The target is cytochrome P450.

Target sequence: MICRLLGVPQEDEQRFHGWADTVATAIEPPVGTPEQQEAHWRAIREAHHQLADYLSGLIEQRRRAPREDMISALATDRGADESPMSLPEMLSNLTLLLIAGHETTVNLITNGMLTLLRHPDTLKQLRADPDLVIPLVEELLRFEPPVQLLPERTTLDDIEIAGTTIPQGASLWLVPASGNRDPLRFPEPDRFLPDRPDNQHFGFGTGIHNCIGSPLARLEAQTALAELVRRLDNPRLVEDPPPYRHNAVLRGPRHLPIAFDGLSR

Starting binder sequence: MYLYIVNTGRPFGAPLSEEEIEEIVDDVFPDASEEQRESMRKALRERNRLIEEDPDDDSDGGAPSFVEEPDGSVTPFR

Every structure and outcome here is computed rather than measured, with each effect judged from how good a predicted interface looks.

What does N7->Q do in round 1? The binder's loop residue N7 touches target V106 and R254 and makes a backbone hydrogen bond with R254.

Result: Predicted affinity is lower. Q7 keeps the backbone bond and adds a hydrogen bond to target N107, but leaves V106, while binder P11 and F12 lose contact with target D21 and H17, respectively. The longer side chain probably unsettles the loop.

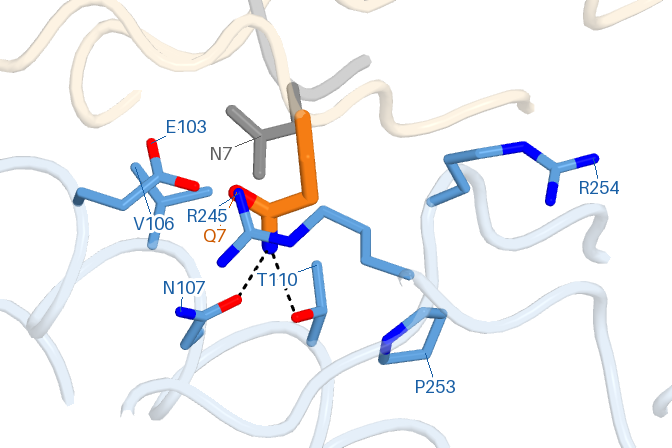
N7->Q beside target V106, N107 and R254, with the old side chain gray, the new one orange and target residues blue. Dashes in these pictures mark polar contacts in a single prediction; some don't hold up in repeat predictions, and the text doesn't count them.

How does M1->V fare in round 2? M1 begins the binder's first strand, pairing with the backbone of target F260 and resting against F260 and G262.

Result: The mutation is predicted to diminish binding greatly. V1 holds on to F260 but loses G262, and contacts shift around binder P11 and F12. Methionine's reach may matter, though so small a local change hardly explains the size of the drop.

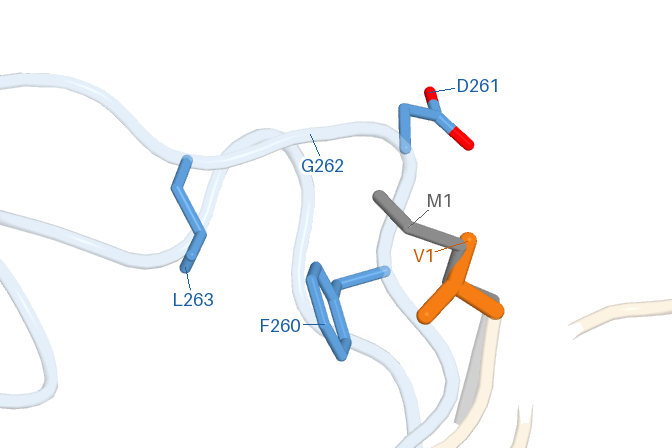
M1->V with target F260 and G262.

What comes of E53->L/F77->A in round 3? Binder E53, in the second helix, has no lasting target contact, while the loop residue F77 lies against target L228, R231 and L263.

Result: Predicted affinity is far lower, and the binder cannot be reliably placed. Removing the ring plausibly uncovers a hydrophobic patch, but the two mutations' effects cannot be separated.

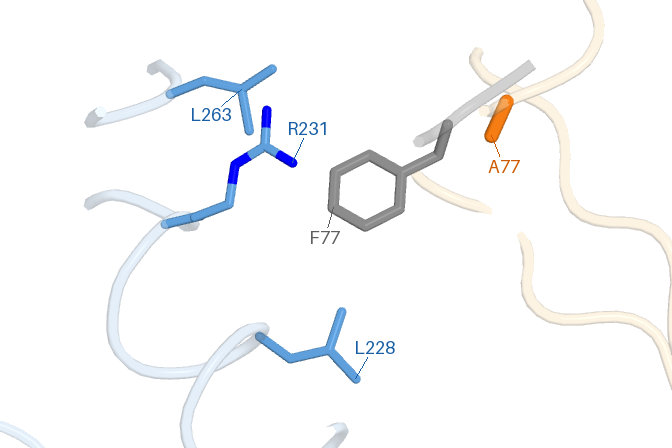
F77->A with target L228, R231 and L263.

Round 4 tries N7->V: what happens when a branched, nonpolar side chain replaces the asparagine that touches target V106 and R254?

Result: Predicted affinity falls steeply, and no dependable binding arrangement emerges. Since glutamine also does worse, the loop may need both the length and the polarity of asparagine.

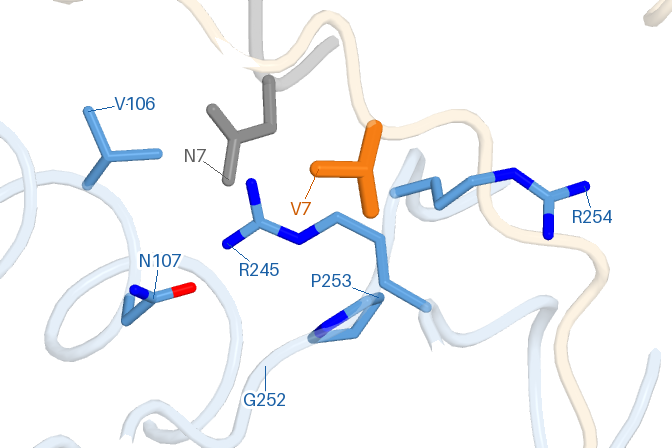
N7->V laid onto the template's pose, near target V106, N107 and R254.

What about D27->L in round 5? From the binder's first helix, D27 forms a salt bridge with target R254 and a hydrogen bond with H255.

Result: This is predicted to diminish binding severely, leaving the binder's position uncertain. Leucine can make neither interaction, which is the likely cause.

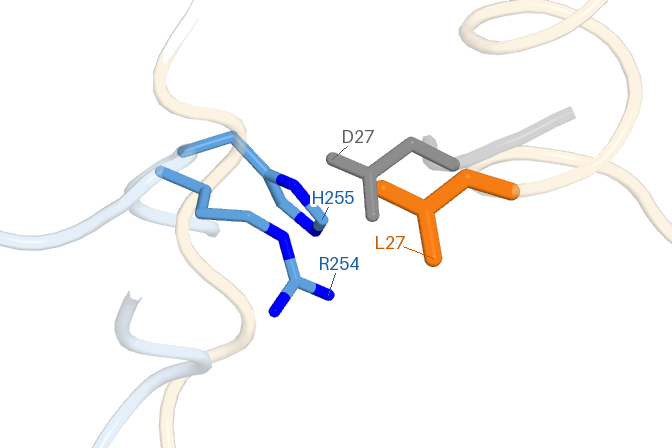
D27->L laid onto the template's pose, beside target R254 and H255.

In round 6, what does F77->H do to a binder residue that covers target L228, R231 and L263?

Result: Predicted affinity is much lower, with no trustworthy model of the complex. Histidine keeps a ring, but is probably too polar for a surface flanked by leucines.

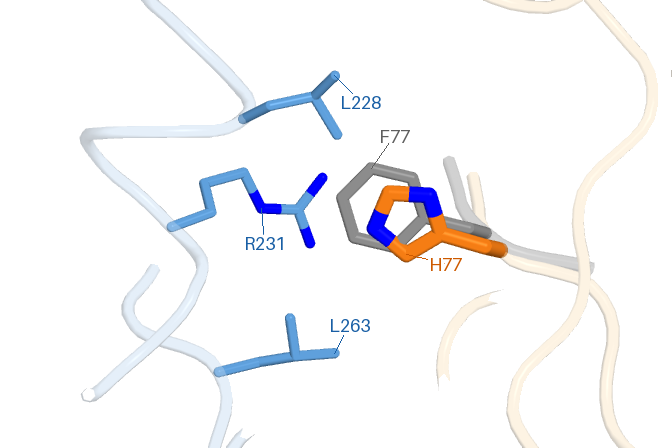
F77->H with target L228, R231 and L263.

Where does L3->D/F12->L lead in round 7? Binder L3 pairs with the backbone of target I258 and nestles among L232, I258 and F260. Binder F12 reaches from a loop to target I2, H17, A20 and H102.

Result: The pair is predicted to diminish binding sharply, and the binder finds no convincing placement. Burying a charge among hydrophobic residues should be costly, and leucine may underfill the F12 site, but neither mutation is tested alone.

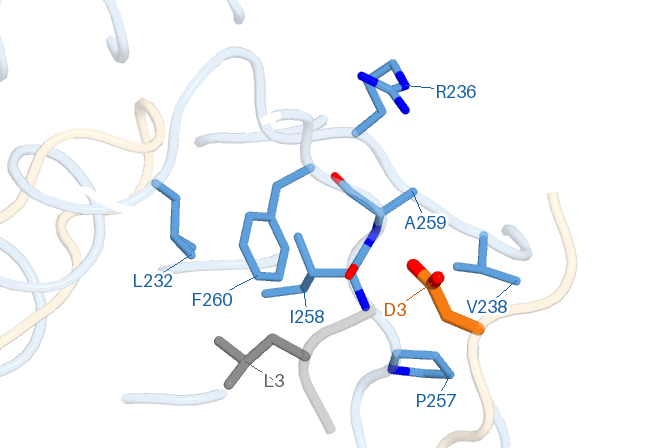
L3->D laid onto the template's pose, among target L232, I258 and F260.

What follows from D60->F in round 8? D60 sits in a binder loop and makes no persistent contact with the target.

Result: The mutation is predicted to boost binding, and this design becomes the template. F60 settles against A224 and L228 on a target helix, extending the patch that binder F77 touches. Binder D58 also gains contact with target M1, while binder P11 loses target A24. The likely benefit is nonpolar surface that an aspartate could not favorably bury.

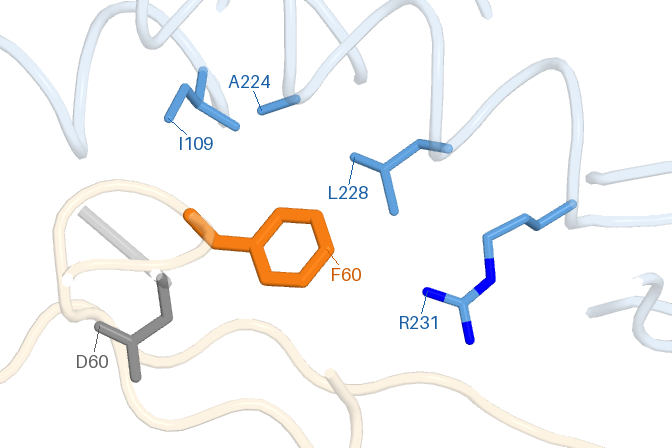
D60->F with target I109, A224, L228 and R231.

How does D27->I play out in round 9? In the new template, binder D27 leans on target R254, forms a salt bridge with it and hydrogen-bonds to H255.

Result: Predicted affinity drops a long way. I27 still touches R254, but the salt bridge and hydrogen bond are gone, and binder F12 shifts from target H102 toward I109 and E220. As with leucine, nonpolar contact seems a poor substitute for charge pairing.

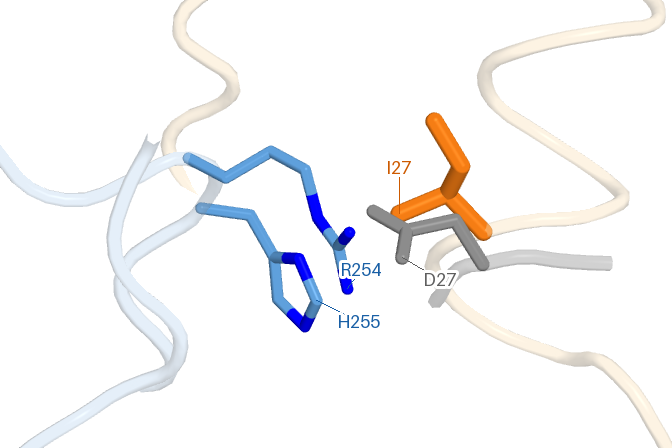
D27->I with target R254 and H255.

What is the effect of V28->F in round 10? V28, next along the same binder helix, rests against target H255.

Result: It is predicted to diminish binding heavily. F28 touches both R254 and H255, but binder D27 loses its hydrogen bond to H255. The bulky ring probably disturbs the neighboring polar contacts.

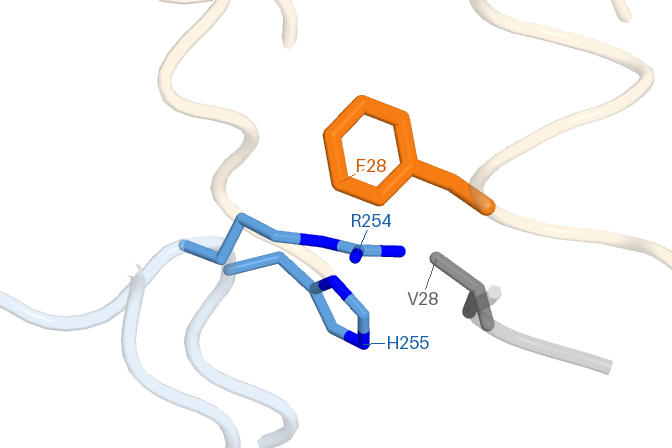
V28->F with target R254 and H255.

Round 11 brings F77->Y: what does a hydroxyl do on the binder ring that meets target L228, R231 and L263?

Result: Predicted affinity is essentially unchanged, and the template keeps F77. Y77 hydrogen-bonds to R231 and stays on L263 but leaves L228, while binder F60 gains target I109. The new bond may offset the lost hydrophobic contact.

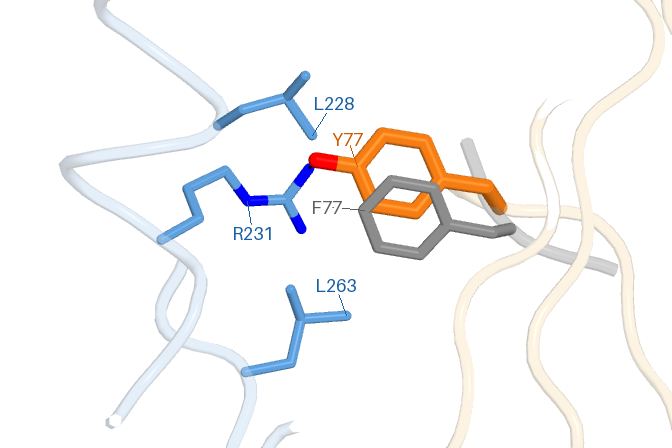
F77->Y with target L228, R231 and L263.

And G61->A in round 12? This binder loop glycine only grazes target H102, T105, V106, I109 and E220.

Result: Predicted binding holds steady, so G61 stays. A61 touches T105, and its backbone hydrogen-bonds to H102. There appears to be room for a methyl group, but little to gain from it.

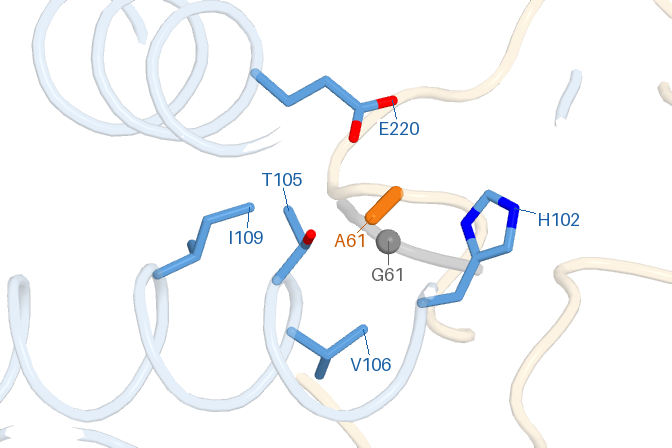
G61->A with target H102, T105, V106, I109 and E220.

What does F77->L bring in round 13, with an aliphatic side chain replacing the binder ring on target L228, R231 and L263?

Result: Predicted affinity is about the same, and the template stands. Of those partners, L77 retains only L263. A sizeable, mostly nonpolar side chain seems sufficient, at least with binder F60 present to cover L228.

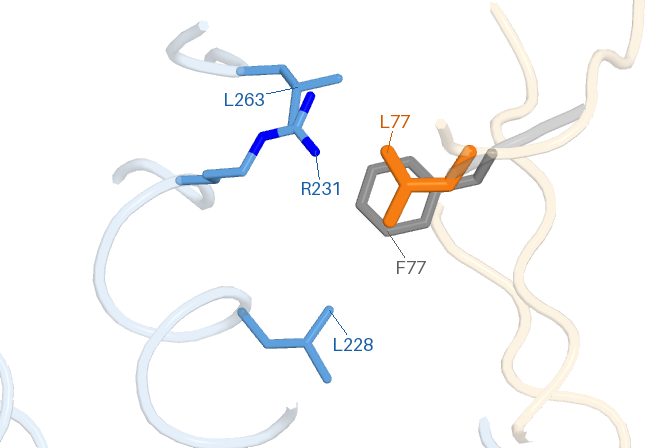
F77->L with target L228, R231 and L263.

What happens with G61->E in round 14? The binder glycine skims the target from H102 to I109 and passes near E220.

Result: The mutation is predicted to diminish binding. E61 hydrogen-bonds to the backbone of target M1, but brings its negative charge near E220, and binder F60 comes away from A224 and L228. Repulsion and added bulk probably displace the loop, which alanine does not appear to do.

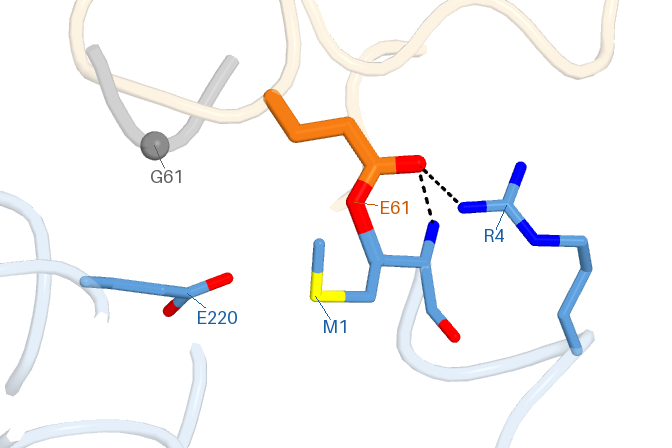
G61->E near target M1, R4 and E220, with the template laid onto the new pose.

What does L44->V/S73->T do in round 15? L44 is in the binder's second helix and S73 in its third strand, and neither has a sustained target contact.

Result: Predicted affinity is higher, and both mutations enter the template. Neither new residue engages the target, though binder P11 regains target A24 and binder D58 leaves target M1. The contacts do not explain the gain. Threonine generally suits strands, so an effect on the binder's fold is possible, but neither mutation can be credited alone.

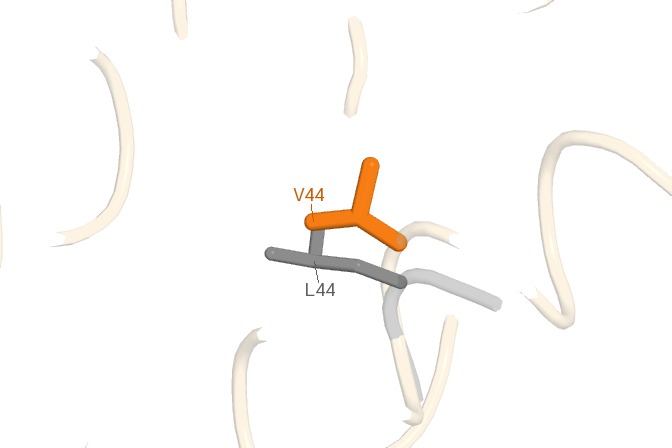
L44->V, with no target residue close enough to be drawn.

How does N7->I/F77->I turn out in round 16? Binder N7 now touches target V106, hydrogen-bonds to N107, and uses its backbone to bond with R245 and R254. Binder F77 still covers target L228, R231 and L263.

Result: Predicted affinity is far lower, and the complex cannot be modelled reliably. The earlier valine result casts suspicion on I7, but I77 may contribute too.

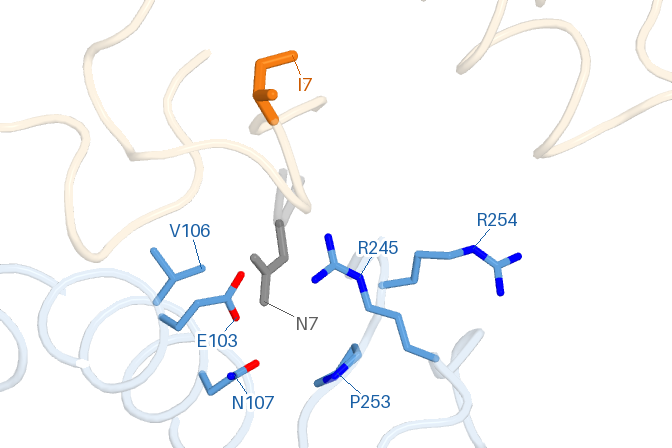
N7->I laid onto the template's pose, near target V106, N107, R245 and R254.

The best design overall is the round 15 template, carrying L44->V/D60->F/S73->T. Its predicted affinity is far higher than the starting binder's, and its interface is modelled with confidence.

Final binder sequence: MYLYIVNTGRPFGAPLSEEEIEEIVDDVFPDASEEQRESMRKAVRERNRLIEEDPDDDSFGGAPSFVEEPDGTVTPFR

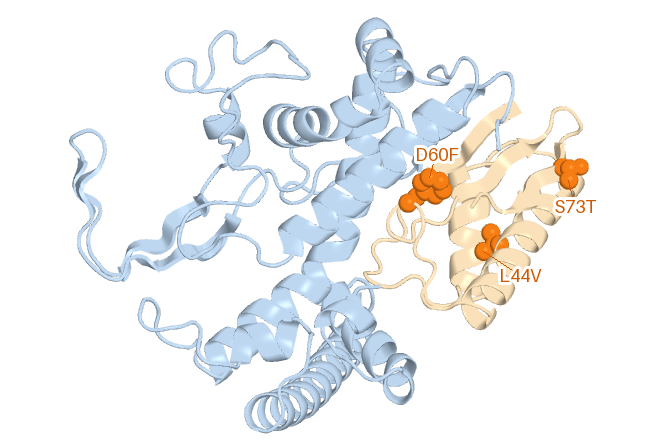
The final complex, with the target pale blue, the binder pale orange and the side chains that differ from the start as orange spheres.

So what does this target want from a binder? The predictions favor a strand pairing with target L256 to F260, with a long methionine at binder position 1 and, judging from its contacts, a hydrophobic residue at 3. They favor asparagine at 7, aspartate at 27 to engage target R254 and H255, and a compact residue at 28. Binder P11 and F12 cover the target around H17 to A24, though neither is tested alone.

On the hydrophobic patch formed by target A224, L228 and L263, the predictions favor phenylalanine at binder position 60 and phenylalanine, tyrosine or leucine at 77, with glycine or alanine nearby at 61. They disfavor shortening position 1, lengthening 7, nonpolar replacements at 7 or 27, a bulky ring at 28, histidine at 77, and an acidic side chain at 61, close to target E220.